Side-chain replacements in a minibinder against an OmpR family regulator

The binder covers a largely hydrophobic surface on a DNA-binding response regulator of the OmpR family from Sphingomonadales. The patch consists of a methionine-rich helix, edged with glutamates, and a neighbouring loop that presents a proline and a tyrosine.

Target sequence: MTFATSPARRSILIVEDEAMIAMMLEEFLETLGHQVRGVAATLTEARDRVRDGGFDLAILDCHLDGEEVWPIAEMLDRADIPFILSSGGAMDEVPAPFAGRPMLAKPYTIGTISDILAASGEK

Starting binder, 75 residues: PTERYRKALARDRAKKAFLEAFLLTTLEIKREHGPNAPITLAWKIDLFKYYDEYVEAHKEMMAAKREDEEIRRNQ

Predicted structure:
Amino acid sequence: MTFATSPARRSILIVEDEAMIAMMLEEFLETLGHQVRGVAATLTEARDRVRDGGFDLAILDCHLDGEEVWPIAEMLDRADIPFILSSGGAMDEVPAPFAGRPMLAKPYTIGTISDILAASGEK
Amino acid sequence: PTERYRKALARDRAKKAFLEAFLLTTLEIKREHGPNAPITLAWKIDLFKYYDEYVEAHKEMMAAKREDEEIRRNQ
């Protein structure tokens, strides 16, 4: 029974600057039974959302409106909040501290999202 | 380079079509129902079709890229 094996419901922060991609990710997450706490399209919004809290997982686009997302990743690490990195290219360079984090390739599918969330929920 | 290039253009066109469908949908909804009106299920179904075409075009581009790299490696 497929829906009986769904992982525990998560409250998820999305950090993504392309509104159309964020909408698709939000829709896929909600279809899988998760709650989207919010979407941050800028580094400033992401900082504010992390400071405010209220989520237990983040999905971080490696390229956020021409800026690097790594200060947000550092904040999440200090808060002990797990995160998944999102990449649109094969050549995205991830700094050494974050090289082993789960990576979700764009464009997303409901299957790839389901798989990575199941693996990340094993903590 | 011709097949890889052609597939990359098709992927780019499919992504642009999805972006344009998304933008037109949100503008029409806001014009008719206000700036905070949600995208309805009927519109989401249409947007999913555009998104699925983008996903498929991306897969075809990646397959062409892998094939091109294999040919070059065997030269």
């Amino acid at each position: 029974m497929t829906f009986a094996t769904s992982p525990a419901r998560r409250s998820i922060l999305i950090v993504e600057d392309e509104a159309m991609i964020a909408m698709m990710l939000e829709e896929f997450l909600e279809t899988l039974g998760h709650q989207v706490r919010g979407v941050a399209a800028t580094l400033t919004e992401a900082r504010d959302r992390v400071r405010d809290g209220g989520f237990d997982l983040a999905i971080l686009d490696c390229h956020l409106d021409g800026e690097e997302v790594w200060p947000i990743a550092e904040m999440l690490d200090r808060a002990d909040i797990p995160f998944i990195l999102s990449s649109g290219g094969a050549m995205d360079e991830v700094p050494a501290p974050f090289a082993g984090r789960p990576m979700l390739a764009k464009p997303y599918t409901i299957g790839t999202i389901s798989d990575i969330l199941a693996a990340s929920g094993e903590k | 380079p011709t097949e890889r290039y052609r597939k990359a253009l098709a992927r780019d066109r499919a992504k642009k079509a999805f972006l344009e469908a998304f933008l037109l949908t949100t503008l029409e909804i806001k014009r008719e129902h206000g700036p905070n009106a949600p995208i309805t299920l009927a519109w989401k179904i249409d947007l999913f079709k555009y998104y699925d075409e983008y996903v498929e075009a991306h897969k075809e581009m990646m397959a062409a890229k892998r094939e091109d790299e294999e040919i070059r490696r065997n030269q």

All structures and binding effects described here are predicted by computation, and none is measured. Each candidate is made from the parent, the best design so far, and is compared with it. At the start, the binder's first helix lies around the target's Met20, while its second runs across Met23, Met24 and Glu27 to the loop at Pro107.

The first candidate combines K44N and V55L in the second helix. The binder's Lys44 lies against the target's Glu27 and forms a salt bridge with it, while Val55 touches the target's Pro107. Computed binding goes down sharply, and no reliable bound structure emerges. Loss of the charge pair or crowding by the larger leucine could be responsible, but the two effects cannot be separated.

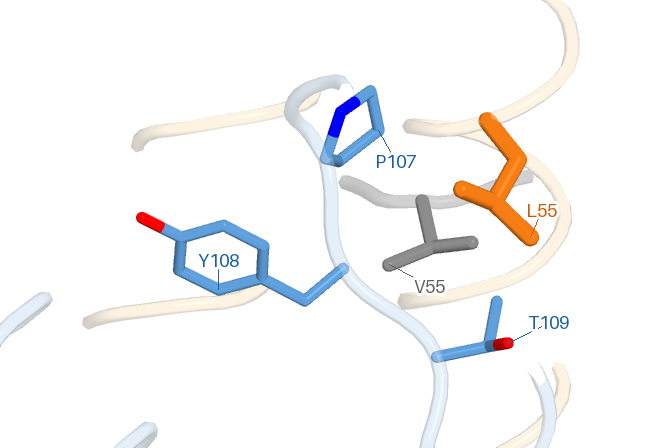
V55L beside Pro107, Tyr108 and Thr109, with the old side chain in gray, the new one in orange and target residues in blue. Only one of the repeated predictions is pictured each time, with dashes for its possible hydrogen bonds; some don't hold up in repeat predictions, and the text doesn't count them.

Next come Y51F and Y54W together. The binder's Tyr51 rests against the target's Met24, Phe28 and Tyr108 and hydrogen bonds to the Tyr108 backbone, and Tyr54 contacts the target's Pro107. This candidate is predicted to bind far worse. Its position on the target is uncertain. Phenylalanine lacks the hydroxyl for that hydrogen bond, and tryptophan needs more room than tyrosine, so either replacement may contribute.

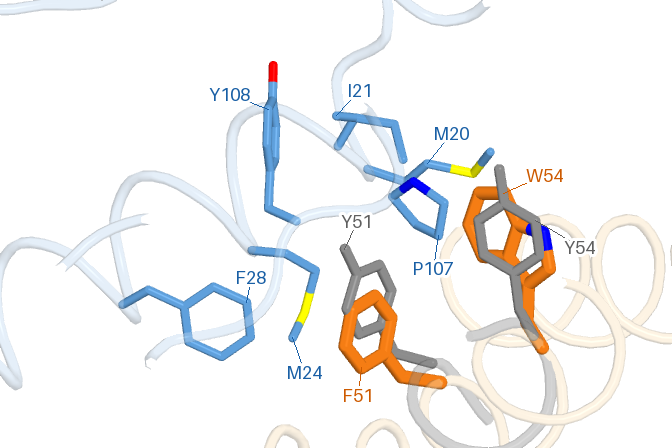
Y51F and Y54W laid onto the parent's pose, near the target's Met24, Phe28, Pro107 and Tyr108.

Y51N alone puts a short amide in place of the ring that spans the target's helix and loop. The replacement is predicted to be very harmful, leaving no dependable model of the complex. Asparagine can form hydrogen bonds, but from where the parent sits it probably cannot reach the target's Tyr108 backbone or fill the space beside Phe28.

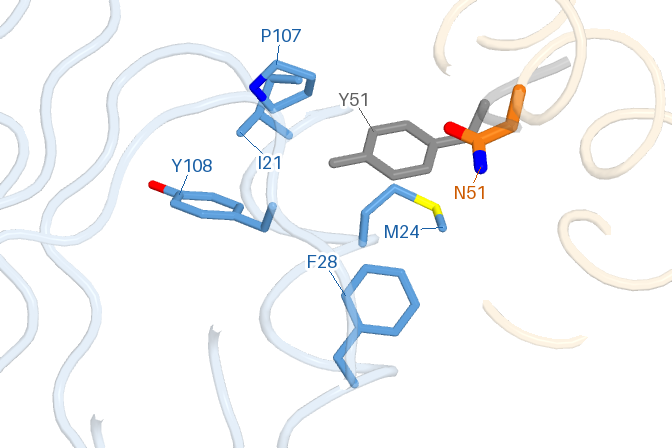
Y51N overlaid on the parent's pose, with the target's Met24, Phe28, Pro107 and Tyr108.

K44N is now paired with L47P. In the parent, Lys44 pairs with the target's Glu27, and Leu47 leans on the target's Met23. The result is expected to be a much weaker binder, and its contacts cannot be assigned. Proline within a helix removes a backbone hydrogen bond and tends to cause a kink, which may compound the loss of the salt bridge.

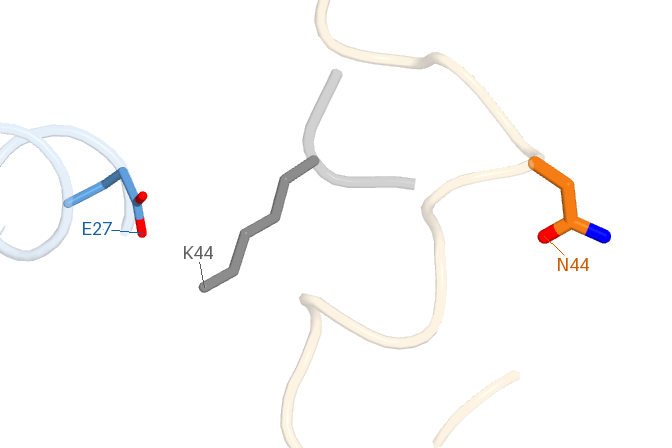
K44N placed on the parent's pose, opposite the target's Glu27.

In the first helix, F22V replaces a ring that covers the target's Ala19, Met20 and Met23. It is predicted to impair binding severely, and the binder finds no well-defined placement. Methionine side chains fit well against aromatic faces, and valine, though hydrophobic, is probably too small to cover the same area.

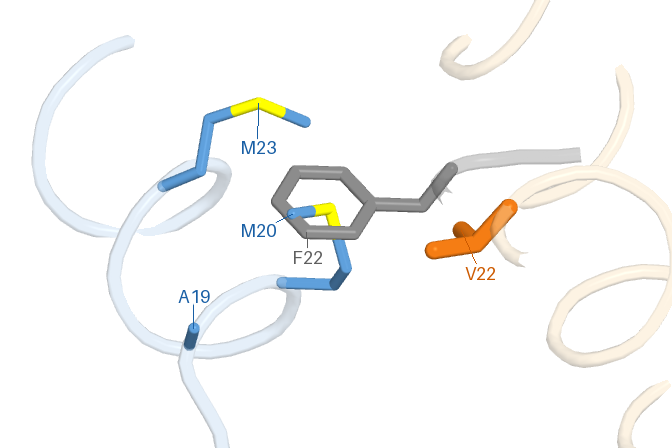
F22V with the target's Ala19, Met20 and Met23.

K44G removes the binder side chain that makes the salt bridge to the target's Glu27. Computed binding falls a long way, with no trustworthy structure to inspect. This single replacement suggests that Lys44 matters to the parent. Glycine also destabilizes helices, however, so the loss need not come from charge alone.

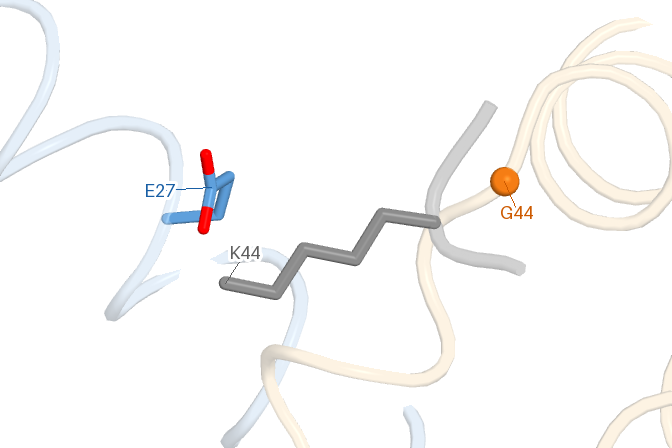
K44G superimposed on the parent's pose, next to the target's Glu27.

Y51Q tries a longer amide where the binder's tyrosine meets the target's Met24, Phe28 and Tyr108. The candidate is predicted to bind much worse, and its bound arrangement is unresolved. Glutamine reaches farther than asparagine, but it is flexible and polar, and seems a poor substitute for the ring in the parent's geometry.

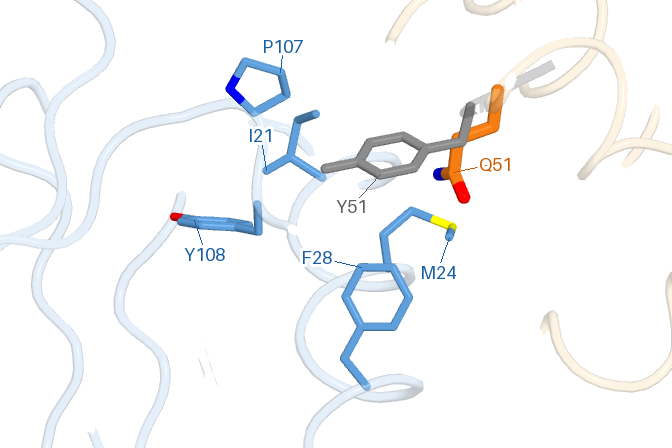
Y51Q laid onto the parent's pose, among the target's Met24, Phe28, Pro107 and Tyr108.

V55Y and H58D change two binder residues that both touch the target's Pro107. Together they are predicted to be strongly harmful. No clear complex forms in the model. Tyrosine may be too bulky for the valine's place, or aspartate may put an unwelcome charge against the nonpolar proline ring.

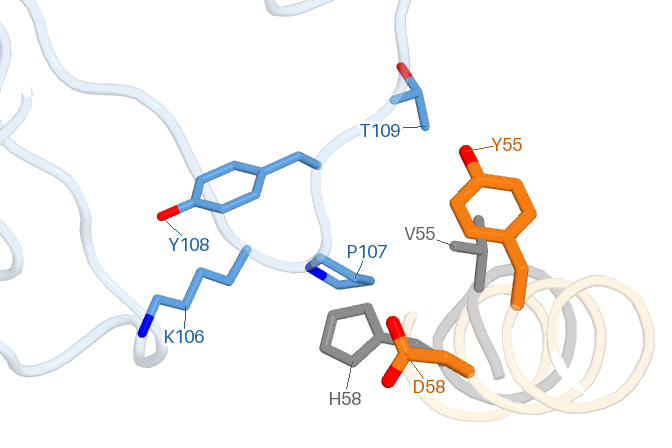
V55Y and H58D on the parent's pose, along the target's Lys106, Pro107, Tyr108 and Thr109.

With Y51M, a flexible hydrophobic chain takes the place of the tyrosine that contacts the target's Met24 and Phe28 and bonds to its Tyr108 backbone. Computed binding drops steeply, and the binder cannot be placed with confidence. The methionine side chain cannot donate that hydrogen bond, which suggests that hydrophobic character alone is insufficient here.

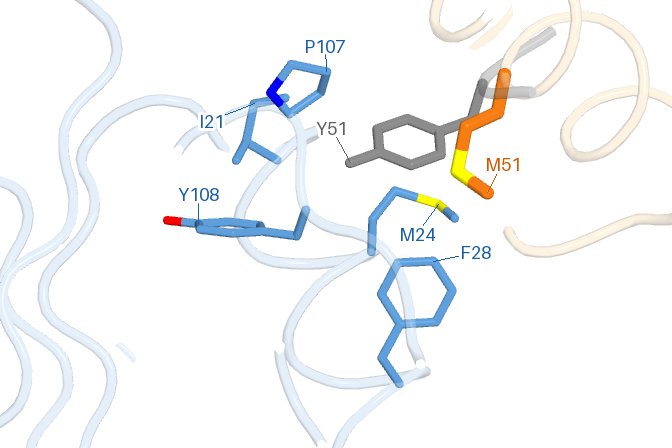
Y51M overlaid on the parent's pose, near the target's Met24, Phe28, Pro107 and Tyr108.

F22I substitutes isoleucine for the binder's ring over the target's Ala19, Met20 and Met23. A far weaker binder is expected, and the model offers no reliable contacts. Isoleucine is larger than valine, but its branched shape probably still cannot reproduce the broad, flat face of phenylalanine.

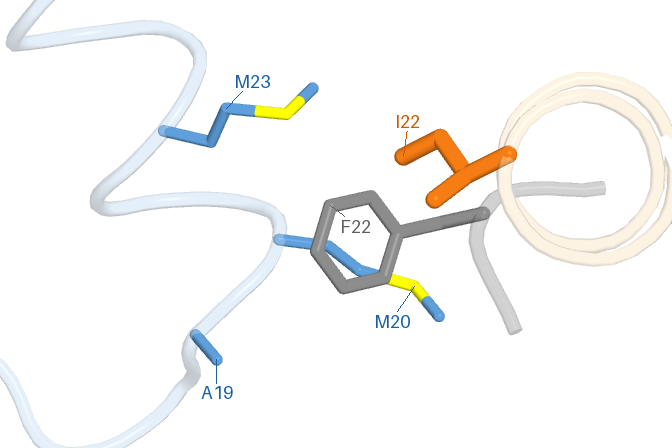
F22I facing the target's Ala19, Met20 and Met23.

L19Q puts a polar side chain in the first helix, where Leu19 touches the target's Met20. Computed binding goes up by a large margin. Gln19 still lies against Met20, so the contacts do not explain the gain. One possibility is that glutamine suits a partly exposed position, with its carbons against the methionine and its amide in water. This candidate becomes the parent, and L19Q is carried forward.

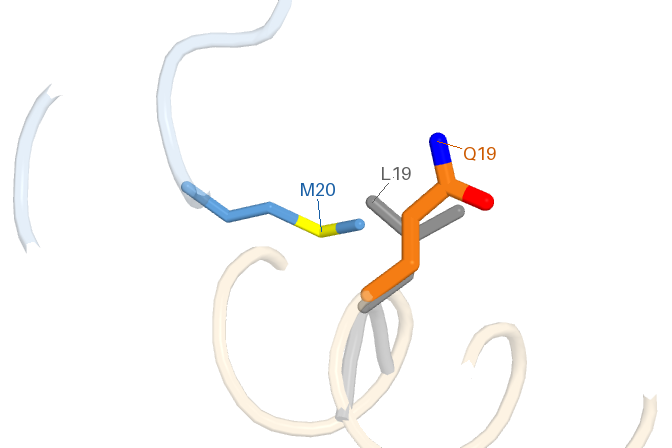
L19Q beside the target's Met20.

On the new parent, R11K is combined with F22V. The binder's Arg11 has no persistent contact with the target, whereas Phe22 covers the target's Ala19, Met20 and Met23. The pair is predicted to impair binding greatly. Lys11 likewise stays out of the interface, and Val22 keeps Met20 but loses Ala19 and Met23. That shrunken footprint, together with the result for F22V alone, points to the valine as the likely cause.

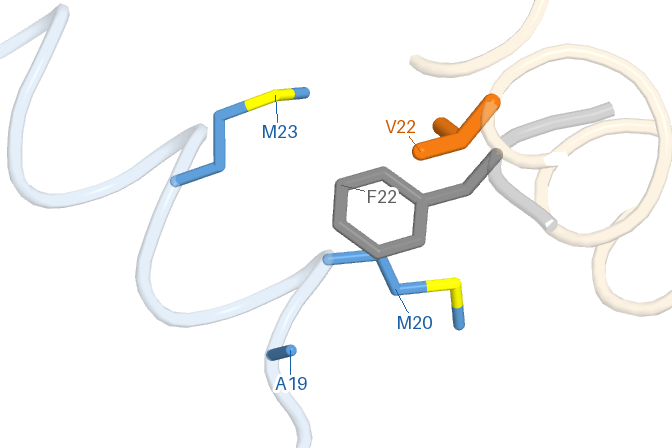
F22V in close-up against the target's Ala19, Met20 and Met23.

Another candidate carries R13E and Y51N. The binder's Arg13 makes no lasting target contact, while Tyr51 in this parent touches the target's Met24, Phe28 and Pro107 and bonds to the Tyr108 backbone. Predicted binding is far worse, with no settled placement. The result resembles that of Y51N alone, although the charge reversal could also contribute.

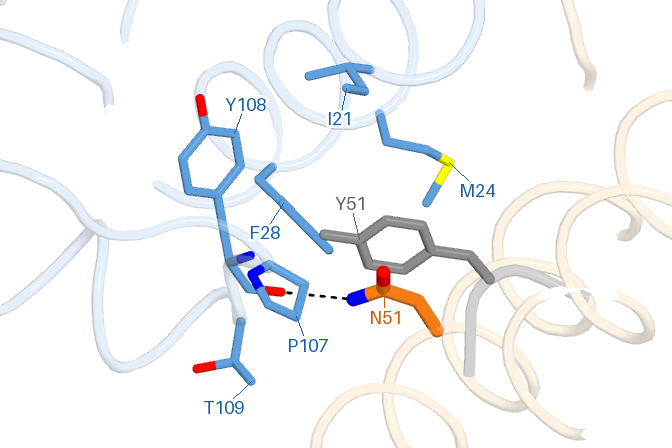
Y51N with the target's Met24, Phe28 and the loop from Pro107 to Thr109.

R11K and Y51N together change a binder arginine outside the interface and the tyrosine bonded to the target's loop. This result is taken up after that of the candidate that precedes it, F22N, which puts a small amide in place of the ring on the target's Ala19, Met20 and Met23. F22N is predicted to be highly harmful, and no credible complex results. Asparagine offers little nonpolar surface, and like valine and isoleucine it probably leaves the methionines poorly covered.

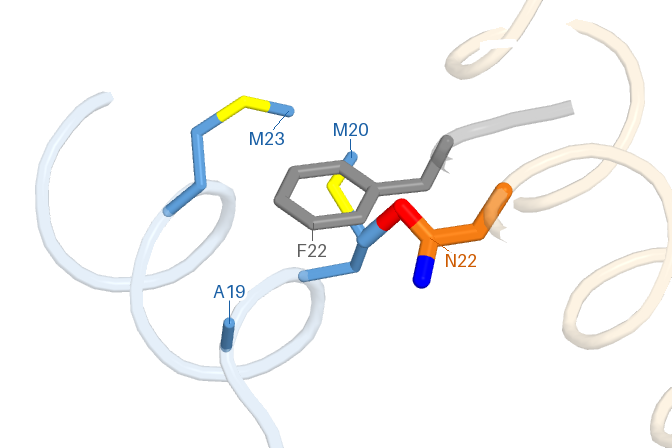
F22N near the target's Ala19, Met20 and Met23.

For R11K with Y51N, which gives up the tyrosine's contacts with the target's Met24, Phe28, Pro107 and Tyr108, computed binding goes down heavily. The new contacts are undetermined. Because R11K preserves the charge at a position outside the interface, loss of the tyrosine is the more plausible cause.

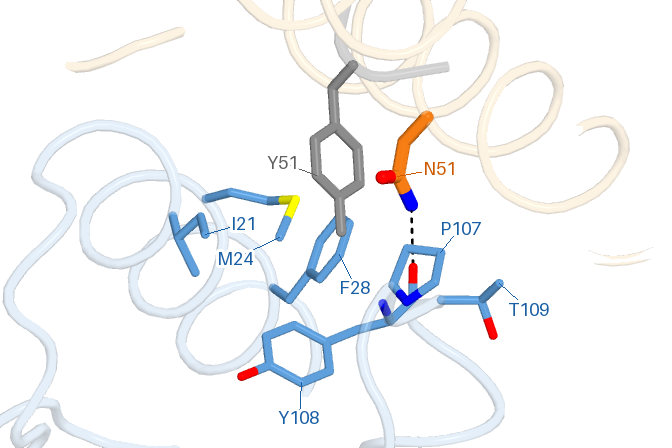
Y51N beside the target's Ile21, Met24, Phe28 and Tyr108.

F22V and Y51N replace two binder rings at once, one on the target's Ala19, Met20 and Met23, the other between its Met24, Phe28 and the loop. This candidate is expected to be a much weaker binder, and it has no convincing bound structure. Each replacement is unfavorable alone in the starting design, and neither appears to compensate for the other.

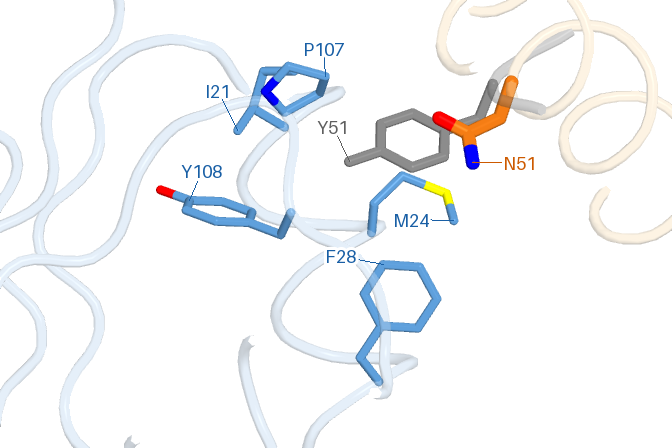
Y51N laid onto the parent's pose, facing the target's Met24, Phe28, Pro107 and Tyr108.

I45A and Y51N both fall in the second helix. The binder's Ile45 has no regular contact with the target, while Tyr51 touches the target's Met24, Phe28 and Pro107 and bonds to the Tyr108 backbone. The candidate is predicted to bind far better, and both replacements are kept. In the model, the binder shifts on the target. Ala45 remains out of contact, but Asn51 touches Met24 and makes the hydrogen bond to the Tyr108 backbone. The binder's Glu20 and Leu23 now meet the target's Met20, and Leu23 also reaches Met23. In exchange, the binder's Lys15 loses its salt bridge to the target's Glu18, and both Lys15 and Phe18 leave Met20.

The smaller alanine may allow the helices to settle so that the short asparagine can reach the loop, which would explain why Y51N fares so differently in other combinations. I45A is not tested alone, however, so the gain belongs to the pair.

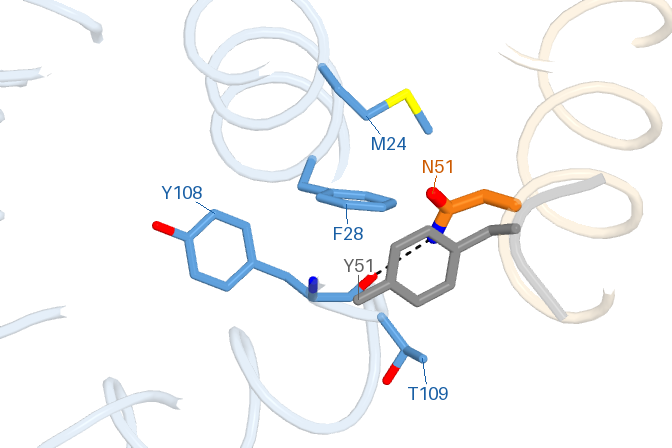
Y51N with the previous binder laid onto the new pose, near the target's Met24, Phe28, Tyr108 and Thr109.

This design, carrying L19Q, I45A and Y51N, is the best overall. It is predicted to bind far better than the start, and its interface is modelled with confidence.

Final binder: PTERYRKALARDRAKKAFQEAFLLTTLEIKREHGPNAPITLAWKADLFKYNDEYVEAHKEMMAAKREDEEIRRNQ

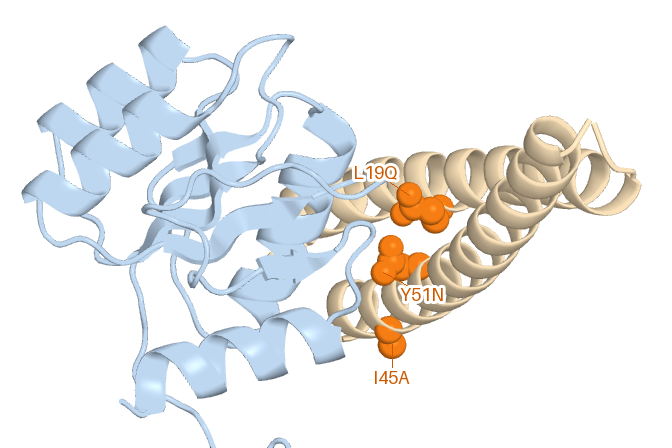
The whole final complex, with the target in pale blue, the binder in pale orange and side chains that differ from the start as orange spheres.

The predictions favor broad hydrophobic cover for the target's Met20, Met23 and Met24. In the final model this comes mainly from the binder's Leu23, Leu24, Leu27 and Leu47, along with Phe48, which extends from the target's Met24 to Glu27, Phe28, Thr31 and Ile110. They also favor a positive charge near the target's Glu27. The binder's Lys44 supplies it at first; after the shift, Lys30 pairs with the target's Glu27 and Glu30, and Lys44 hydrogen bonds to its Thr31.

At the target's loop, the favored designs surround Pro107 with the binder's Tyr54, Val55 and His58, and hydrogen bond to the Tyr108 backbone from position 51. Tyrosine does this in the original arrangement, while asparagine is favored only alongside Ala45. At binder position 19, glutamine is preferred to leucine.

The predictions argue against smaller, nonaromatic residues at binder position 22 while it lies over the methionines, although Phe22 is not among the final model's steady contacts. They also disfavor glycine at position 44 and replacing Tyr51 on its own with asparagine, glutamine or methionine. Proline in the second helix and bulkier or acidic residues around the target's Pro107 look unfavorable too, though that evidence comes only from paired replacements.